# Fitting a nanobody to a helical site on excinuclease ABC subunit B

A mostly helical surface that mixes hydrophobic side chains with arginines and acids poses an awkward chemical problem. A binder has to cover the greasy parts without burying a charge or polar group that is left with no partner. Here the site belonged to excinuclease ABC subunit B from Roseobacteraceae, possibly a single domain of it, and the binder was a nanobody (VHH). All structures and binding effects below were computed, and nothing was measured.

Target sequence: MLKPLILLLTALTLTACTPLQNCTYRATRDFRALEHDIRETEEALSRGYRIERRTVPRRIFTTCVRRDPATQKPITFPCRDTVFRTETIRIPINRAVEARKLAEYRAALPAAQARAVAGTRQCEAAYPEDA

Starting nanobody: QVQLQESGGGLVQSGGSLRLSCAASRNISSFYRMGWYRQAPGNQRELVASISFVGVTNYVDSVKGRFTISRDIAENTVYLQMNSLNPEDTAVYYCKGRPWFGSPSPTYWGKGTQVTVSS

Numbering runs sequentially along each chain, with no antibody scheme applied. In the starting model, the nanobody's CDR1 placed Y32 against target L20 and Q21. From CDR2, F53, V54 and V56 covered target residues including F31, V117 and T120. From CDR3, W100 lay on target T24 and Y25, and R98 formed a salt bridge with target E129.

Every substitution was made in the nanobody. Each trial was compared with the parent sequence, meaning the best design up to that point.

## Trial 1: V56→I and W100→Y

Together, V56→I in CDR2 and W100→Y in CDR3 ranked worse than the parent sequence and were dropped. I56 covered the same target residues as valine had: V117, T120 and R121. Y100 kept the backbone hydrogen bond to target Q21 and the contacts with T24 and Y25, and also reached R32. Nearby, nanobody Y32 traded target Q21 for T24, while V54 left target T120 and gained a backbone hydrogen bond to Q113. These small rearrangements offered no clear explanation.

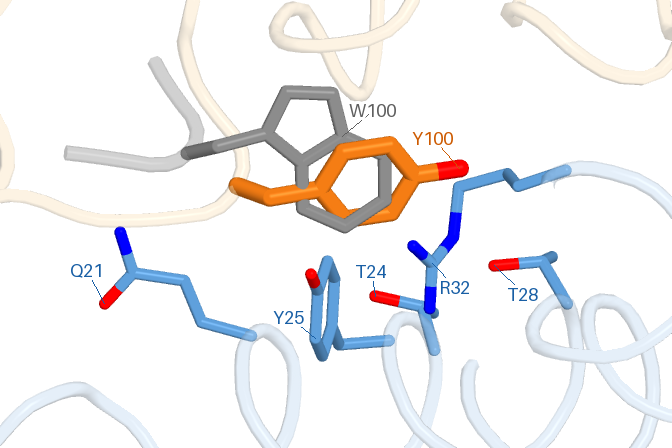
W100→Y is shown with the old side chain in gray, the new one in orange, and target Q21, T24, Y25, T28 and R32 in blue. Dashes in these pictures mark polar contacts in a single prediction; only those that persist from model to model count as bonds in the text.

## Trial 2: R98→D and S105→D

The CDR3 substitutions R98→D and S105→D gave a large predicted loss. R98 had paired with target E129, whereas S105 had only grazed target T18 and Q21. The variant could not be placed reliably on the target. Swapping a salt bridge for two facing acids was a plausible cause, though the second aspartate may have contributed.

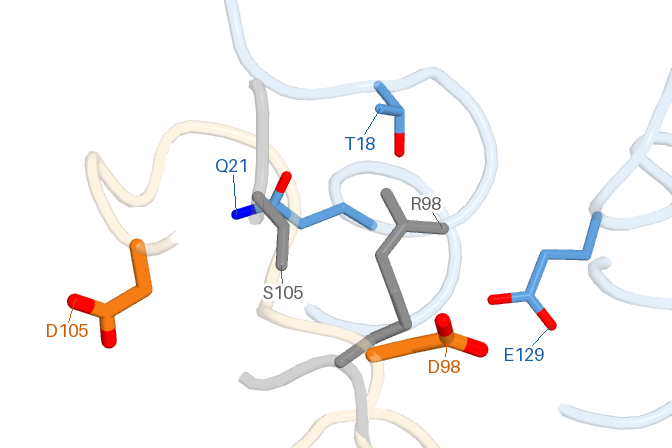
R98→D and S105→D are overlaid on the parent's pose near target T18, Q21 and E129.

## Trial 3: R33→E, V54→G, V56→N and R98→Q

Combining R33→E, V54→G, V56→N and R98→Q was predicted to impair binding severely, and no dependable complex emerged. The valines had covered the target patch around F31, V117 and T120, which glycine and asparagine would be poorly suited to bury. Glutamine could not keep the salt bridge to target E129, and position 33 turned acidic near target E124. Any of these could have been responsible.

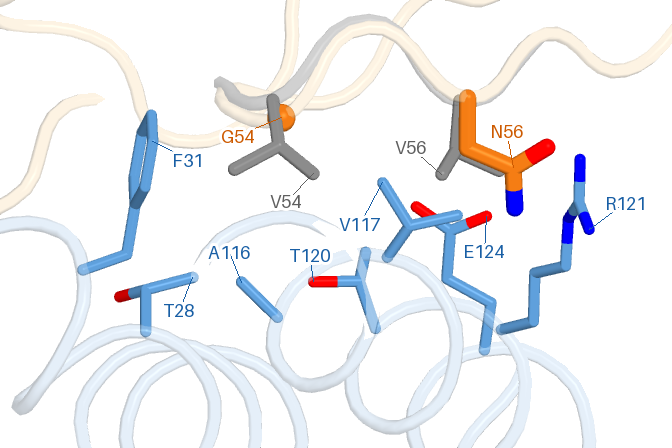
V54→G and V56→N are superimposed on the parent's pose beside target F31, V117, T120 and their neighbors.

## Trial 4: V56→I, R98→G, S103→W and P104→H

The variant carrying V56→I, R98→G, S103→W and P104→H ranked far worse. Its binding position was too uncertain to read contacts from. Glycine removed the partner of target E129, and bulky rings replaced CDR3 residues that had only skimmed target T15, C17 and T18. Lost charge pairing and an altered loop shape were both possible causes.

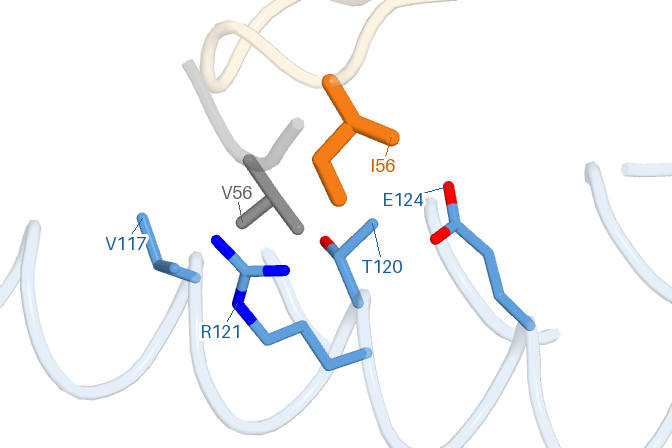
V56→I is shown with target V117, T120, R121 and E124.

## Trial 5: V54→P and F101→R

V54→P in CDR2 with F101→R in CDR3 produced a predicted gain, and this variant became the parent sequence. Like valine, P54 touched target F31, A116 and V117, but it exchanged T120 for T28 and added a backbone hydrogen bond to Q113. Position 101 stayed peripheral, brushing target C17 instead of Q21. Nanobody W100 extended onto target T28 and R32, while Y32 lost target L20. Proline may have stiffened CDR2 in a useful shape, but neither substitution could be credited separately.

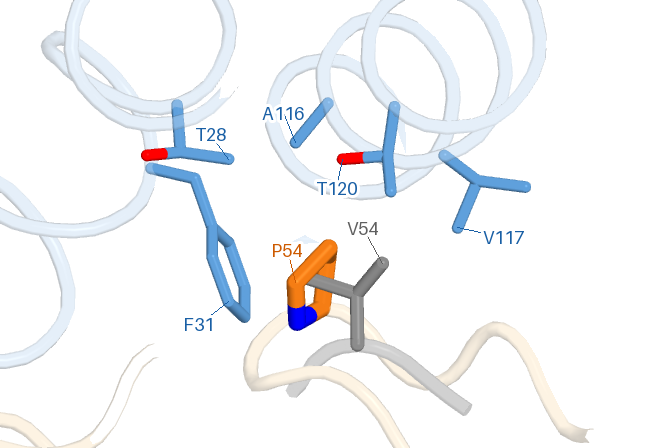
V54→P is shown among target T28, F31, A116, V117 and T120.

## Trial 6: Y32→L

On its own, Y32→L in CDR1 was expected to hurt badly. The tyrosine had rested against target Q21, and with leucine the model found no convincing placement. Leucine is hydrophobic but has neither a flat ring nor a hydroxyl, so hydrophobicity alone was apparently not enough here.

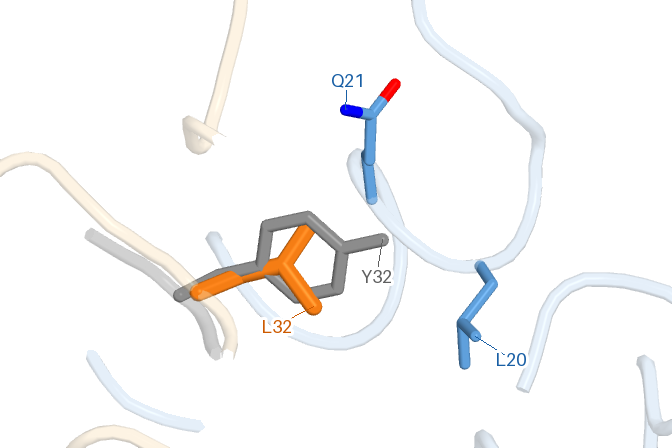
Y32→L is shown next to target L20 and Q21.

## Trial 7: N27→W and F53→I

A large predicted loss followed N27→W in CDR1 and F53→I in CDR2. In the parent, N27 had hydrogen-bonded to target R39, and F53 had lain across target F31, R32 and E35. The variant had no trustworthy bound structure. Isoleucine may have covered that helix face less well than a ring, or tryptophan may have been too bulky at position 27.

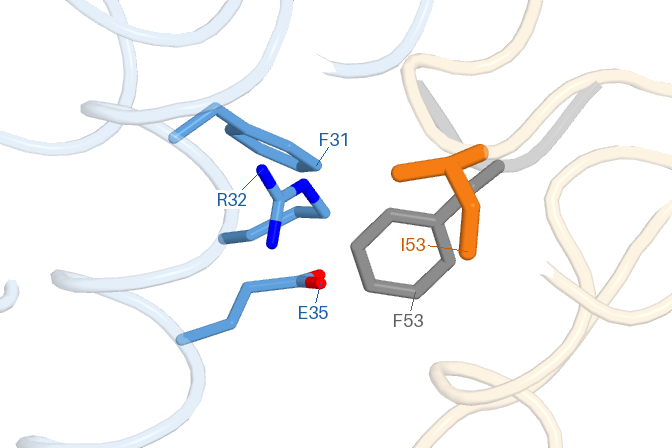
F53→I is shown against target F31, R32 and E35.

## Trial 8: R101→L

The single substitution R101→L ranked far worse, leaving the complex ill-defined. The arginine had made only marginal contact with target C17, so the contacts did not account for the size of the effect. A long, charged side chain may have suited this partly exposed position better than a hydrophobic one.

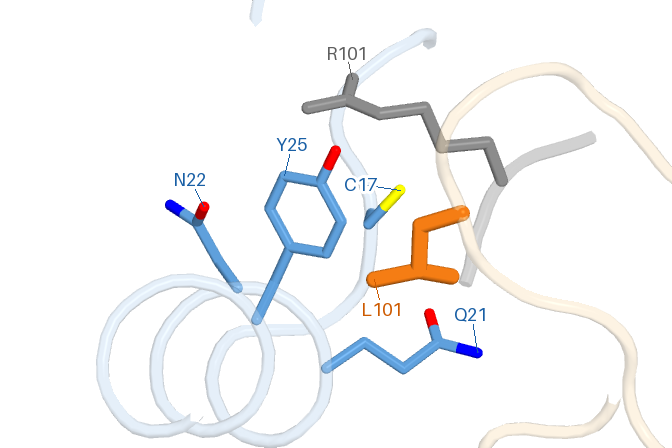
R101→L is shown near target C17, Q21, N22 and Y25.

## Trial 9: R33→S and S103→K

R33→S in CDR1 together with S103→K in CDR3 was predicted to impair binding. In the parent, R33 had formed a salt bridge with target E124, whereas serine made no lasting contact. K103 only brushed target A16 and C17, from a position that had been out of steady contact. Nanobody N58 picked up a hydrogen bond to E124, which probably did not make up for the lost ion pair.

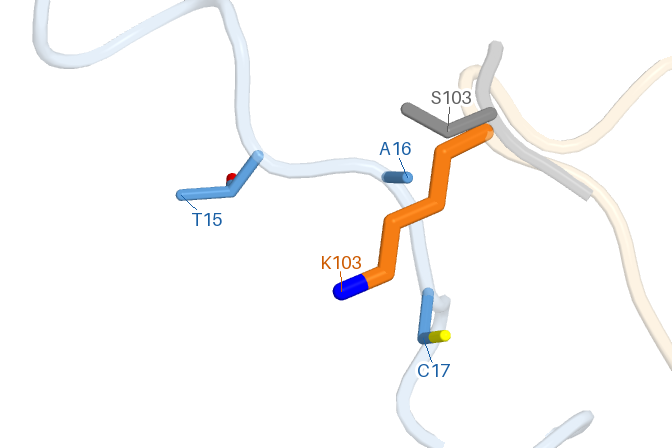
S103→K is shown beside target T15, A16 and C17.

## Trial 10: P54→S, W100→F, R101→L and T107→A

The set P54→S, W100→F, R101→L and T107→A came out as a large predicted loss. The nanobody shifted on the target. Position 54 left the patch around target F31, A116 and V117 for T120, R121 and E124, and nanobody V56 lost target V117 and T120. F100 kept the tryptophan's partners, L101 settled against target C17, Q21, N22 and Y25, and position 107 stayed clear. The new contacts apparently did not compensate for displacing CDR2, although R101→L had already ranked far worse alone.

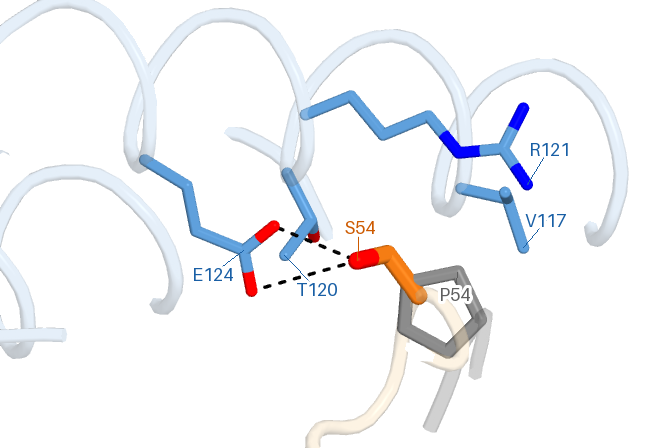
P54→S is shown near target V117, T120, R121 and E124, with the parent nanobody laid onto the new pose.

## Trial 11: W100→A

W100→A was expected to hurt severely. Tryptophan had spanned target T24, Y25, T28 and R32, and the alanine variant had no reliable binding geometry. A methyl group cannot cover that stretch of helix, which suggested that a large side chain here anchored CDR3.

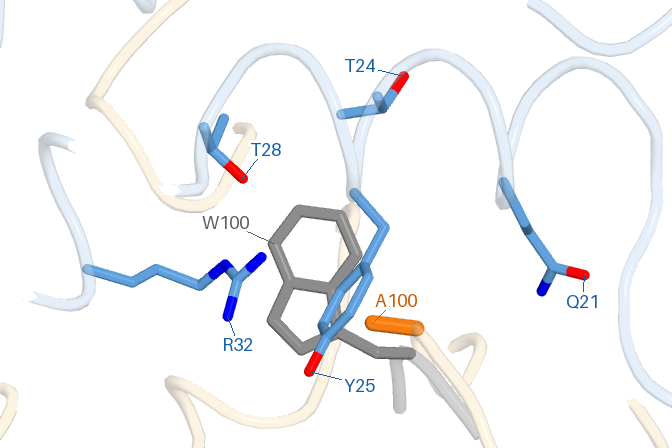
W100→A is shown with target Q21, T24, Y25, T28 and R32.

## Trial 12: V56→L

V56→L ranked about level with the parent sequence and was not kept. Leucine met the same target residues as valine: V117, T120 and R121. Nanobody Y32 regained target L20 and N58 hydrogen-bonded to target E124, but W100 lost target T28. The position seemed to accept a slightly larger aliphatic side chain without benefiting from it.

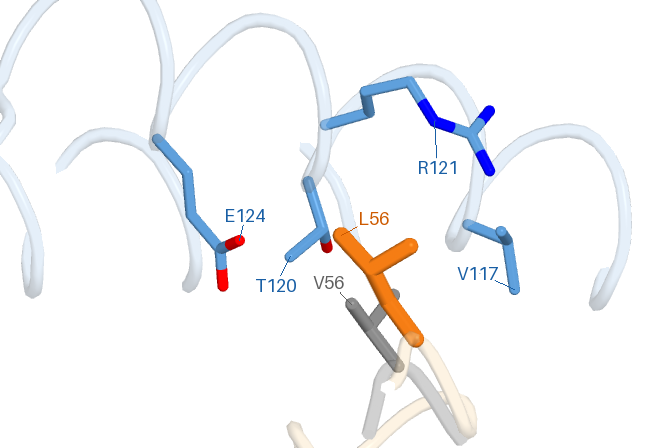
V56→L is shown facing target V117, T120, R121 and E124.

## Trial 13: W100→Y

Made alone, W100→Y was predicted to improve binding and was carried forward. Tyrosine preserved the contacts with target T24, Y25, T28 and R32 and added a hydrogen bond to T28. Nanobody Y32 moved from target Q21 to L20 and T24, R98 hydrogen-bonded to the backbone of target D130, and V56 lost target T120.

A ring with a polar tip plausibly suited this partly polar surface. The same substitution had been part of the loss in trial 1, but there it came with V56→I and without P54 and R101, so context appeared to matter.

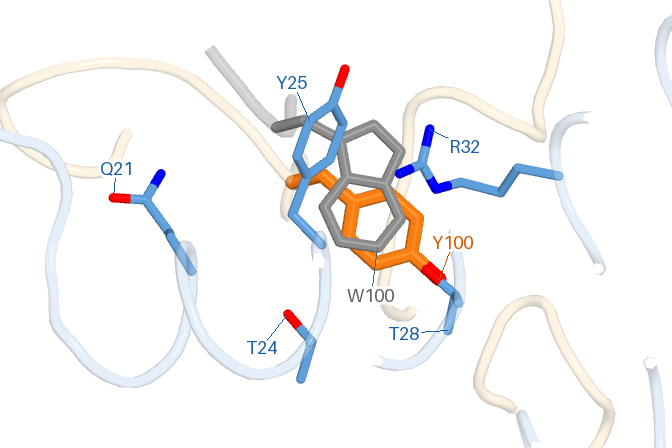
W100→Y is shown among target Q21, T24, Y25, T28 and R32.

## Trial 14: P99→M and P106→E

P99→M and P106→E in CDR3 left predicted binding essentially unchanged, so the parent sequence stayed. Both prolines had grazed target Q21. E106 did the same, while M99 formed a backbone hydrogen bond to it. Nanobody V56 recovered target T120, but S103 lost its hydrogen bonds to the backbone of target T15 and A16. These changes may have canceled out.

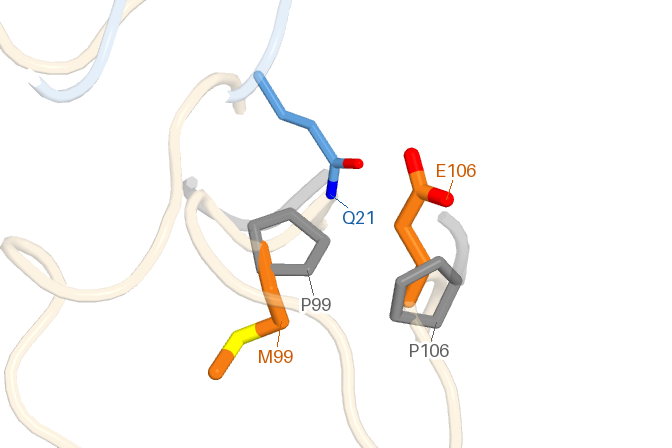
P99→M and P106→E are shown around target Q21.

## Trial 15: V56→M and G102→R

With V56→M and G102→R, the design ranked far worse and could not be docked with confidence. V56 had touched target V117 and R121, and G102 had made a backbone hydrogen bond to target Q21. Glycine allows close approach and unusual backbone angles, so arginine may have crowded the target or distorted the loop. A cost from methionine could not be excluded.

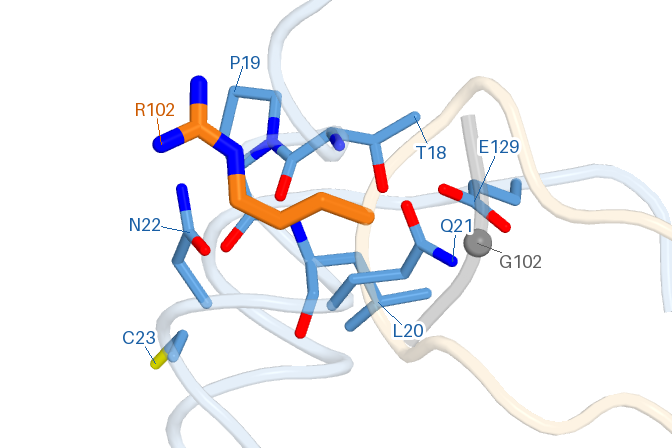
G102→R is overlaid on the parent's pose beside target residues T18 through C23 and E129.

## Trial 16: N27→S, V56→I, P99→M and S105→T

The combination of N27→S, V56→I, P99→M and S105→T gave a predicted gain and was kept. T105 lay against target Q21 and hydrogen-bonded to it, where serine had hardly made contact. I56 added target T120 to V117 and R121. M99 remained marginal, S27 gave up the hydrogen bond to target R39, and nanobody P54 lost target F31. The extra methyl groups at 56 and 105 may have filled small gaps, but neither was tested alone.

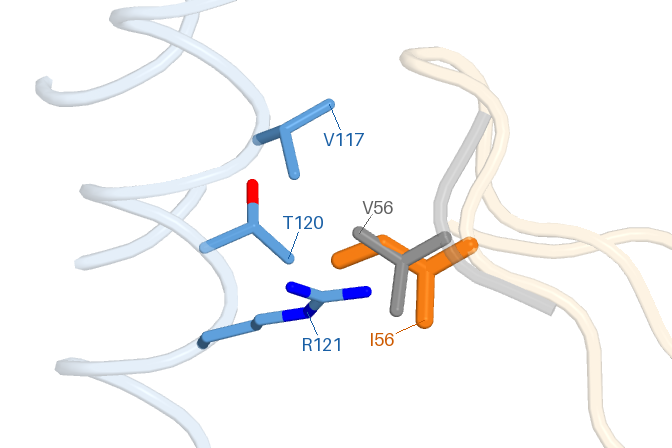
V56→I is shown against target V117, T120 and R121.

## What this target wants from a binder

The design from trial 16 was the best overall. It ranked far better than the start, with a confidently predicted interface, and carried N27→S, V54→P, V56→I, P99→M, W100→Y, F101→R and S105→T.

Final nanobody: QVQLQESGGGLVQSGGSLRLSCAASRSISSFYRMGWYRQAPGNQRELVASISFPGITNYVDSVKGRFTISRDIAENTVYLQMNSLNPEDTAVYYCKGRMYRGSPTPTYWGKGTQVTVSS

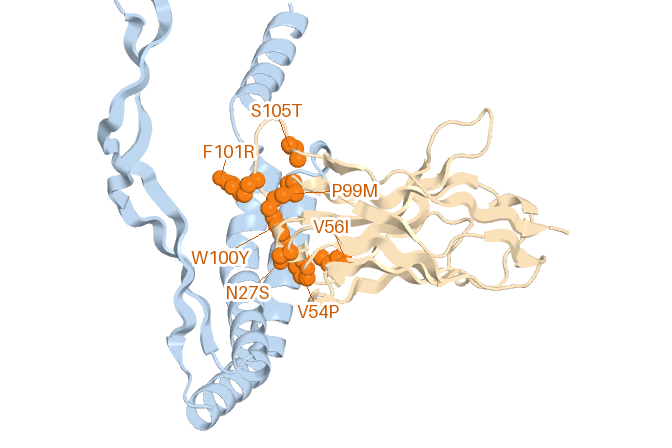
The final complex is shown with the target in pale blue, the nanobody in pale orange, and side chains that differ from the start as orange spheres.

The predictions favored aromatic residues along the target helix running from L20 to E35. Nanobody position 100 needed a large ring, preferably a tyrosine able to hydrogen-bond to target T28. Y32 covered target L20 and T24 and hydrogen-bonded to E124, and F53 covered target F31, R32 and E35, though its importance was never isolated. The target patch around A116, V117 and T120 suited compact nonpolar side chains, such as proline at 54 and isoleucine at 56.

Around this core, the models favored arginines. Nanobody R33 paired with target E124, R98 reached the backbone of target D130, and R101 finished against target C17 and Y25 with a hydrogen bond to N22. Small CDR3 residues completed the polar edge, with G102 and T105 bonding to target Q21 and S103 to the backbone of A16.

The clearest things to avoid, each a large predicted loss by itself, were leucine at 32 or 101 and alanine at 100. With less certainty, since other substitutions came along, the predictions also argued against replacing R33, R98 or F53, putting glycine or serine at 54, and adding bulk at 102.